The target was a DUF4254 domain-containing protein from Pseudonocardiaceae.

Target sequence: METLCDVVQAELAAAGLPVVPGGRPTGVAGAVVSVDLPDLRGVLVGWQEHALLLDAGQEAWADDPHQEGEECAAFSHLMNTIGEAMAEAIRKILTAAGLEIEGTDNDYAPHELLVTRRVSTSVWRARRDAQFTRRYDSMRAAWKARNAANCPNPDCETHHSSAEAGADL

Starting minibinder: MSEEEEKAIKEVKEAYEAIKKLVKSGKGDKKELKEAAEDLFYAAKFLAFMTGNYNARRIYKKYLFKIDKLLKKLS

Predicted complex (target, then binder):
């Protein structure tokens, strides 16, 4: 069974956005997708910066702890701009994929998105689901036909015997 | 996530829950509870600022929001 979290990750990956685990930053910036625990309101999506960018910003903040210098202001602006741009892109992608999205109302995480539910299935997923269903139904029909052909009672005298003989053909 | 980060998260969570419980019960001194919540807020803010771990930072920011709501009840 596919969870809402799995759906969100798949849609972002299909759009070409990396999905990352959200631990320490790496050489791959990307979307962090997690369940909103303990509130269980849905799935949270945010953006993790590339390690080189985050490390440089944190070094600048360490050199200017009150964050009053022009360098710290520039890092804050760049990181906020990236977060805003990626949140907007993610919101558009997931909305087009049939997902309902809200902001979290948390002023301390202004670019975090909350995916609350799936209101429709995205078209590529709908096509895949239909193909799987047709394949499964075909396999079931073949299995039923094989079992009918292998009836262990060769002298079935009921109307059932004539229906099975017809299926064997 | 490191053991140190998990411990810091646990300490923030436990402190928040303790303050929230006393606020709901009406038992604690309101001024002391407000001071404790403010101290916890600044501790969580410092942790959110200093951590390099995205998942930890998200948790600290969630508690900043929760503590801020609690402070509104105490004002």
């Amino acid at each position: 069974m596919e969870t809402l979290c799995d759906v969100v990750q798949a849609e972002l990956a299909a759009a070409g956005l990396p999905v990352v685990p959200g631990g320490r930053p790496t050489g791959v910036a990307g979307a962090v997708v997690s369940v909103d625990l303990p509130d269980l309101r849905g799935v949270l999506v945010g953006w993790q910066e590339h390690a080189l960018l985050l490390d440089a910003g944190q070094e600048a903040w360490a050199d200017d702890p009150h964050q009053e210098g022009e360098e710290c202001a520039a890092f804050s602006h760049l990181m906020n701009t990236i977060g805003e741009a990626m949140a907007e892109a993610i919101r558009k992608i997931l909305t087009a994929a049939g997902l309902e999205i809200e902001g979290t109302d948390n002023d301390y995480a202004p670019h975090e998105l909350l995916v609350t539910r799936r209101v429709s299935t995205s078209v590529w997923r709908a096509r895949r689901d239909a193909q799987f269903t047709r394949r499964y139904d075909s396999m079931r029909a073949a299995w039923k036909a094989r079992n009918a052909a292998n009836c262990p009672n060769p002298d079935c005298e009921t109307h059932h015997s004539s229906a099975e003989a017809g299926a064997d053909l | 996530m490191s053991e140190e980060e998990e411990k810091a998260i646990k300490e923030v969570k436990e402190a928040y829950e303790a303050i929230k419980k006393l606020v709901k019960s009406g038992k604690g001194d309101k001024k002391e509870l407000k001071e404790a919540a403010e101290d916890l807020f600044y501790a969580a803010k410092f942790l959110a600022f200093m951590t390099g771990n995205y998942n930890a930072r998200r948790i600290y920011k969630k508690y900043l929001f929760k503590i801020d709501k609690l402070l509104k009840k105490l004002s």

All structures and binding outcomes here were predicted by computer, not measured.

## Round 1: positions 54 and 65

Changing Y to P at position 54 and F to E at position 65 gave a large predicted loss against the starting design, which remained the reference. The model could no longer place the binder reliably.

Both positions lay in the binder's third helix. Y54 had formed backbone hydrogen bonds with the target's G22 and G23 while resting against G22, V32, G46 and Q48, and F65 had leaned on the target's D105 and N106. Proline lacks both an aromatic ring and a backbone NH, and glutamate would bring negative charge toward D105, so either mutation could have been responsible.

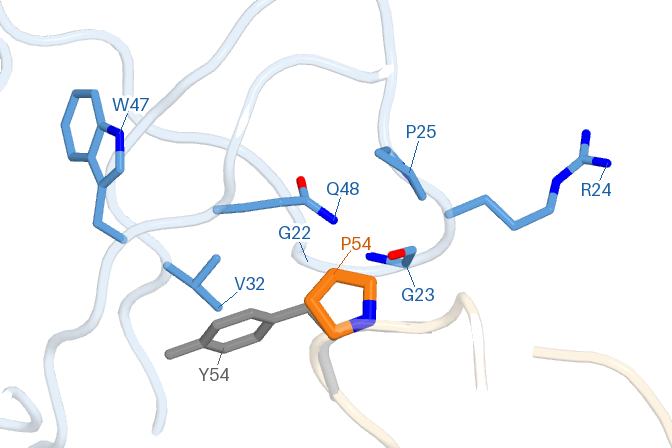
Y to P at position 54, laid onto the earlier pose near target G22, G23, V32 and Q48, with the old side chain gray, the new one orange and target residues blue. Here and below, any dashes link polar atoms that lie close in one sampled model; the text follows the consensus of the predictions, so the two can differ.

## Round 2: position 65

With F to N at position 65, the binder was predicted to bind better, and this became the reference. N65 still touched the target's N106 and added a hydrogen bond to the backbone of D105. The binder's K69 also gained a salt bridge with D105. A neutral, polar side chain probably suited this polar target loop better than a phenyl ring did.

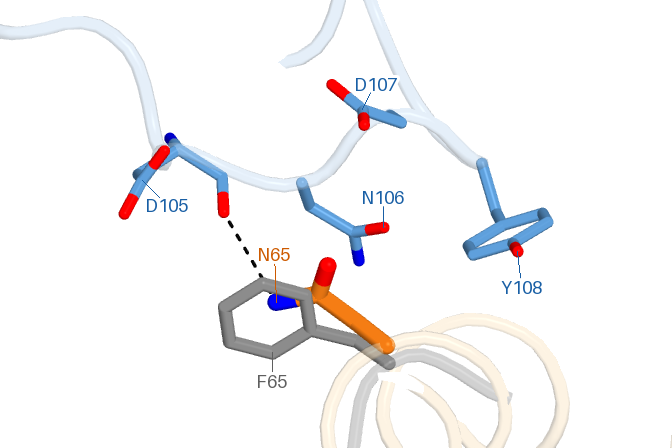
F to N at position 65, beside target D105, N106, D107 and Y108.

## Round 3: positions 51, 58 and 60

The combination of T to G at position 51, R to M at position 58 and Y to G at position 60 came out far behind in the prediction and was dropped.

M58 kept the arginine's contact with the target's E112 but lost L44. Neither T51, in the loop before the third helix, nor Y60, within that helix, had touched the target consistently, and the glycines added almost nothing. Elsewhere, the binder's F49 left the target's W61, and N55 lost hydrogen bonds to the backbone of P21 and G22. Two flexible glycines may have loosened the binder's shape, though neither was tested alone.

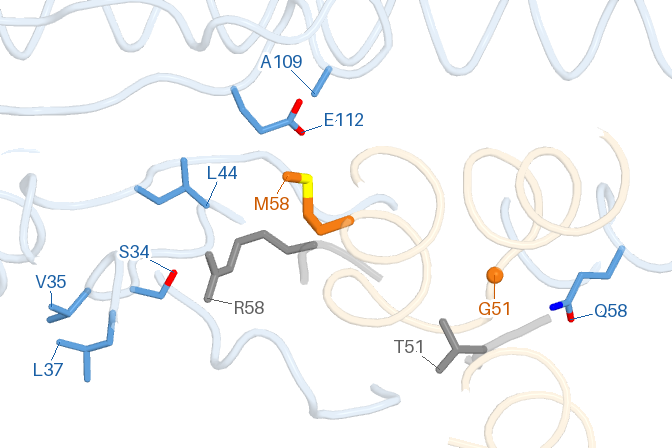
R to M at position 58 and T to G at position 51, with target L44, Q58 and E112.

## Round 4: positions 49, 55 and 65

The calculation strongly disfavored F to K at position 49, N to R at position 55 and N to E at position 65, so the reference stood.

K49, in the second helix, stayed against the target's W61 and added a hydrogen bond to Q67. R55 kept most of the asparagine's contacts with the target's P21 and G22, while E65 lost the hydrogen bond to D105. The binder shifted, and its K62, K66 and K69 lost salt bridges to D39 and D105. Repulsion between E65 and the target's acidic loop was one plausible cause.

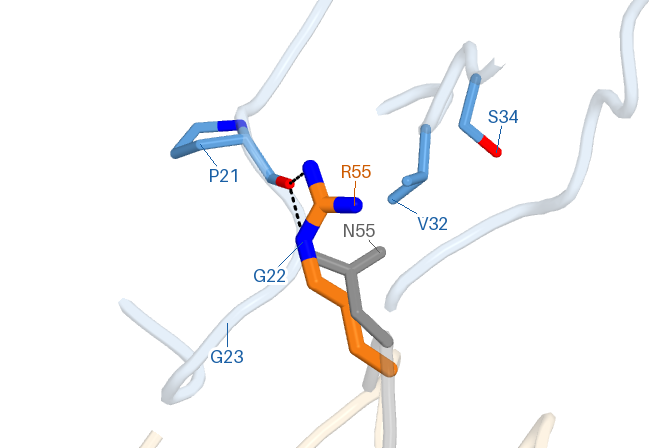
N to R at position 55, near target P21, G22 and V32.

## Round 5: positions 52, 54 and 58

A large predicted loss followed G to H at position 52, Y to W at position 54 and R to F at position 58, and none was kept.

No dependable binding pose emerged. In the reference, G52 had only grazed the target's loop from G23 to P25, Y54 had sat against V32, G46 and Q48, and R58 had lain on L44 and E112. Three bulky rings may have crowded this surface, but there were no new contacts to confirm it.

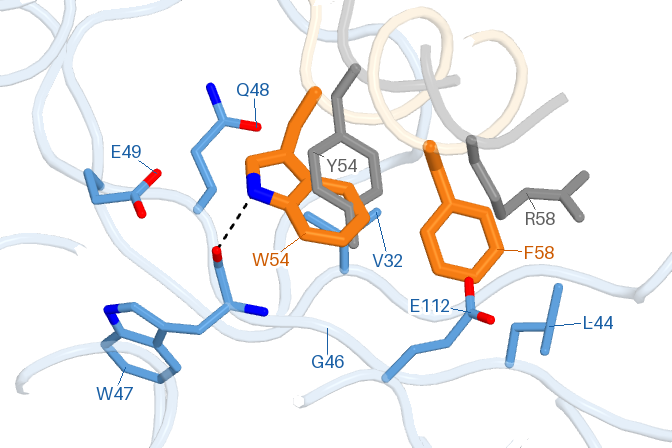
Y to W at position 54 and R to F at position 58, with target V32, L44, G46, Q48 and E112.

## Round 6: positions 54, 65 and 66

A variant with Y to F at position 54, N to D at position 65 and K to R at position 66 was predicted to bind worse and was set aside.

F54 retained the tyrosine's contacts and also reached the target's W47. R66 preserved the salt bridge with the target's D39 and touched P38, while the binder's K62 traded its own bridge to D39 for a hydrogen bond to the backbone of L37. D65 lost the hydrogen bond to the target's D105. Aspartate is shaped like asparagine, so its charge was a suspect, as was the missing tyrosine hydroxyl.

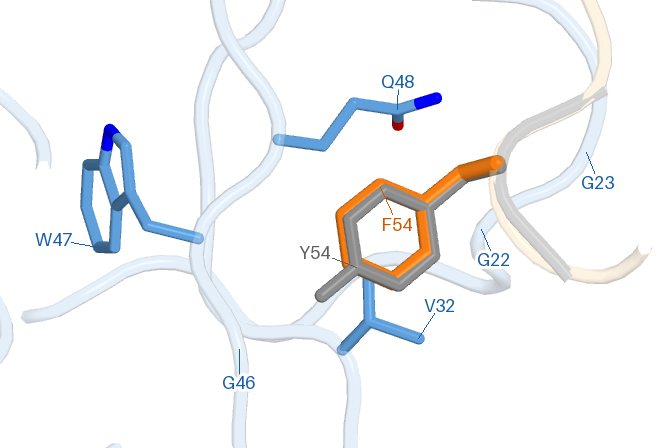
Y to F at position 54, among target G22, G23, V32, G46, W47 and Q48.

## Round 7: positions 7 and 55

Swapping K to R at position 7 and N to L at position 55 left the prediction essentially unchanged, and the reference was retained.

Position 7, in the first helix, had no lasting target contact with either residue. L55 gave up the side-chain hydrogen bonds to the target's P21 and G22, but kept the backbone bond to G22 and reached V32. The binder's Y54 gained a hydrogen bond to the target's E112. The new contacts may have offset those lost.

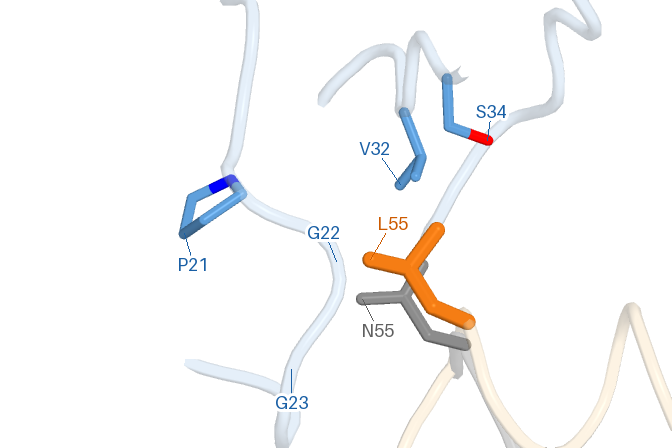
N to L at position 55, beside target P21, G22 and V32.

## Round 8: position 69

K to Q at position 69 brought neither a predicted gain nor a loss and was not carried forward. Q69, in the third helix, lost the salt bridge to the target's D105, and the binder's N65 lost its hydrogen bond to that residue too. Both contacts therefore looked dispensable, suggesting that the gain in round 2 owed more to replacing phenylalanine than to these particular bonds.

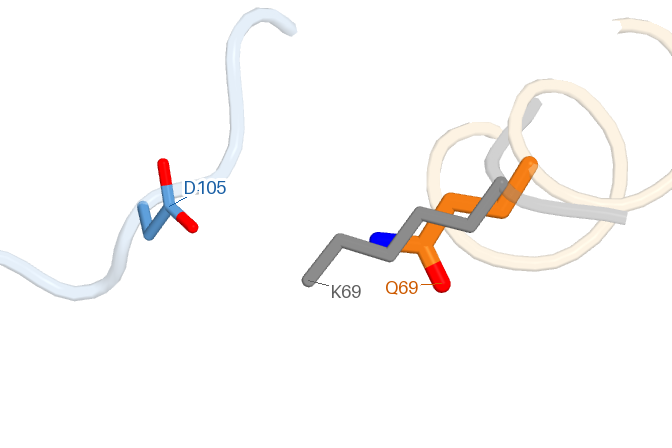
K to Q at position 69, with target D105.

## Round 9: positions 54 and 61

Pairing Y to F at position 54 with K to E at position 61 came out behind in the prediction, leaving the reference in place.

F54 again kept its contacts and added the target's W47. E61 held the backbone hydrogen bond to the target's N106 and lay against Y108 and A109. The binder's R57 and D68 gained polar contacts with the target's E49 and Y108, but K62, K66 and K69 lost salt bridges. Reversing a charge near so many target acids may have hurt, though F54 had now appeared in two predicted losses.

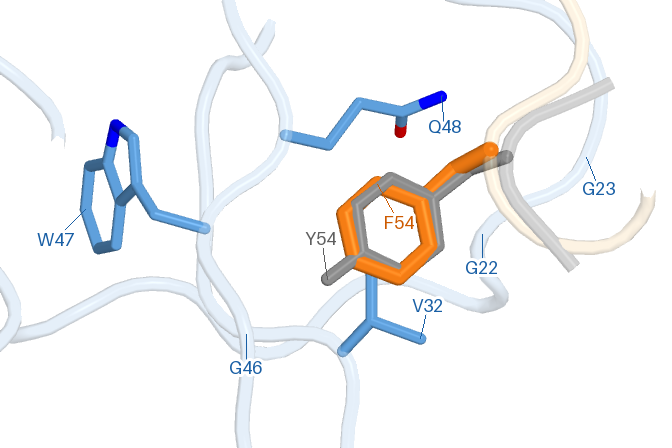
Y to F at position 54, with target V32, G46, W47 and Q48.

## Round 10: positions 54 and 55

With Y to P at position 54 and N to R at position 55, the binder was predicted to bind far worse, and both were discarded. The model found no convincing placement for it. These neighbours had gripped the backbone of the target's P21, G22 and G23, and proline may have distorted that pairing. Both mutations had also featured in earlier large losses, so the blame could not be divided.

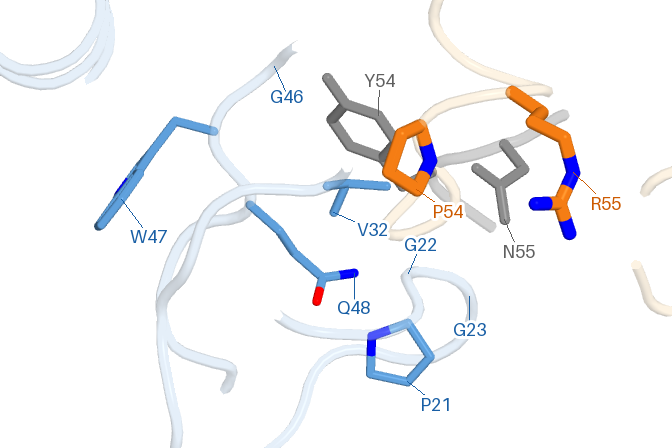
Y to P at position 54 and N to R at position 55, near target P21, G22, G23 and V32.

## Round 11: positions 55 and 65

N to F at position 55 and N to H at position 65 came out level with the reference in the prediction and were not adopted.

F55 exchanged hydrogen bonds for packing against the target's P21, G22, V32 and S34. H65 reproduced the asparagine's contacts with D105 and N106, consistent with that site accepting a polar, largely uncharged residue. Elsewhere the binder gained contacts with the target's Q58 and W61 and lost three salt bridges, changes that may have cancelled out.

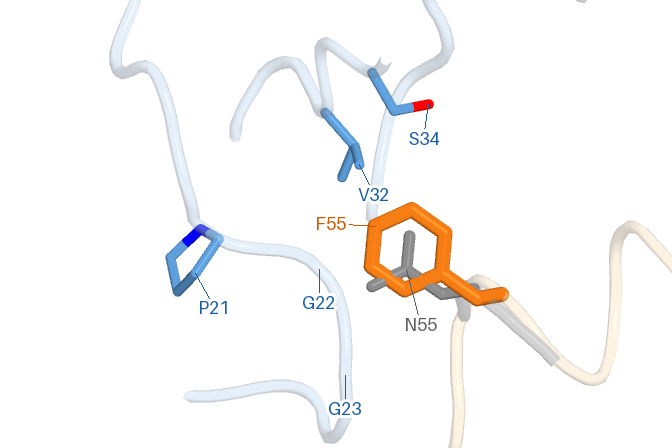
N to F at position 55, with target P21, G22, V32 and S34.

## Round 12: positions 52, 58 and 62

The calculation favored G to K at position 52, R to M at position 58 and K to R at position 62, and all three entered the new reference.

Where glycine had offered little, K52 lay along the target's R24, formed a salt bridge with its D55 and hydrogen-bonded to its Q58. The backbones of the binder's F49 and T51 also bonded to Q58. M58 touched only the target's E112, as in round 3. R62, in the third helix, gave up the lysine's salt bridges with the target's D36 and D39, but also escaped the like charge of R41. K52 offered the most visible explanation, although no variant isolated it.

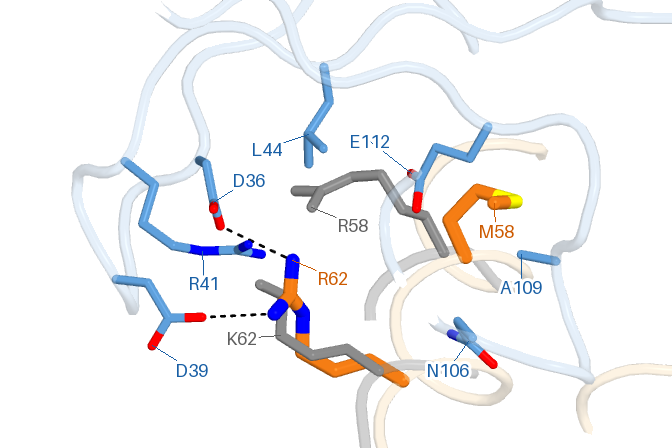
K to R at position 62 and R to M at position 58, with target D36, D39, R41, L44 and E112.

## Round 13: position 62

R to E at position 62 produced a predicted loss, so arginine stayed. R62 had only brushed the target's L44 and N106, and E62 only brushed N106, so direct contacts explained little. An unfavorable pairing of the binder's D68 with the target's D107 even disappeared. Longer-range repulsion from the target's D36 and D39 may have been the cause.

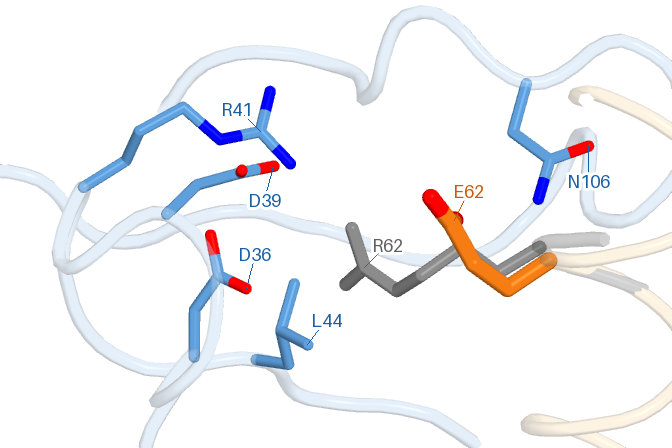
R to E at position 62, with target D36, D39, R41, L44 and N106.

## Round 14: positions 12 and 49

Together, V to I at position 12 and F to M at position 49 gave a predicted gain and became the reference.

Position 12, in the first helix, made no regular target contact before or after. M49 kept the backbone hydrogen bond to the target's Q58 but lost the ring's packing against W61 and Q67. The contacts did not account for the gain, which may have come from packing within the binder.

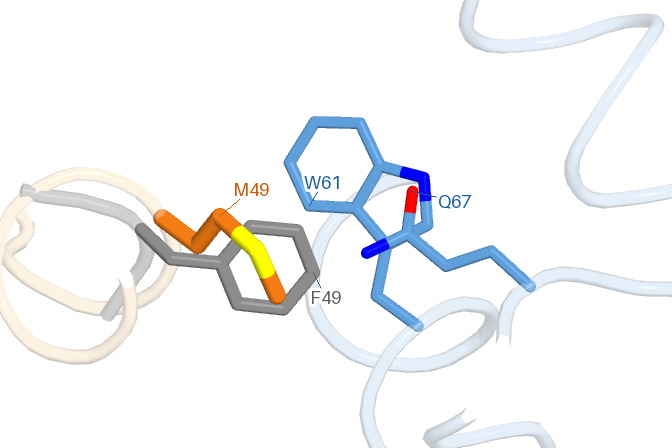
F to M at position 49, beside target W61 and Q67.

## Round 15: positions 54, 64 and 68

The variant carrying Y to H at position 54, L to F at position 64 and D to E at position 68 fell far behind in the prediction and was rejected.

It had no reliable pose. Y54 had bridged the target's G22 loop and neighbouring strands, while L64 and D68, further along the third helix, had both rested on the target's Y108. Histidine may have filled the tyrosine's site poorly, or the two larger side chains may have crowded Y108.

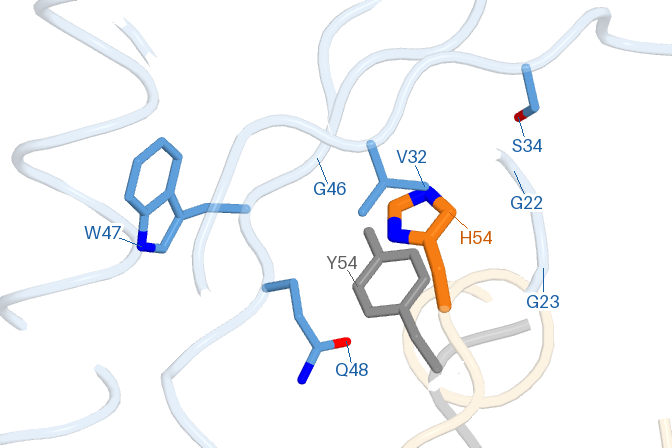
Y to H at position 54, among target G22, G23, V32, G46 and Q48.

## What the predictions favored

The best design came from round 14, with a confidently modelled interface and far better predicted binding than the start. It carried I12, M49, K52, M58, R62 and N65.

Final sequence: MSEEEEKAIKEIKEAYEAIKKLVKSGKGDKKELKEAAEDLFYAAKFLAMMTKNYNARMIYKRYLNKIDKLLKKLS

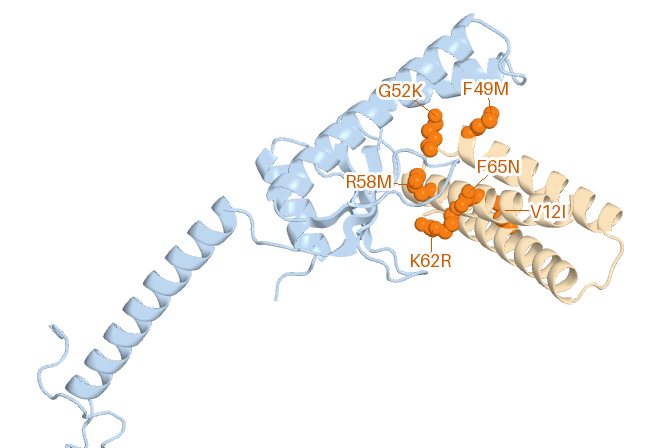
The final complex, with the target pale blue, the binder pale orange and side chains that differ from the start as orange spheres.

The predictions favored tyrosine at binder position 54, with its backbone paired to the target's G22 and G23 and its ring against V32, G46 and Q48. Every variant that replaced it fell behind, although each carried other mutations. Position 55 accepted asparagine, leucine or phenylalanine.

On one side of this anchor, the best design bonded the backbone of positions 49 to 51 to the target's Q58 and reached the target's D55 with lysine at 52. Methionines at 49 and 58 belonged to favored combinations. On the other side, binder F41, K61, L64 and D68 gathered around the target's Y108, and position 65 preferred a neutral, polar residue to phenylalanine. The salt bridge from position 69 was optional.

The clearest thing to avoid was negative charge at position 62, where glutamate alone gave a predicted loss. Acids at 61 or 65, arginine at 55, glycines at 51 and 60, and new aromatic rings at 52, 58 or 64 appeared only in disfavored combinations, so the predictions argued against them less directly.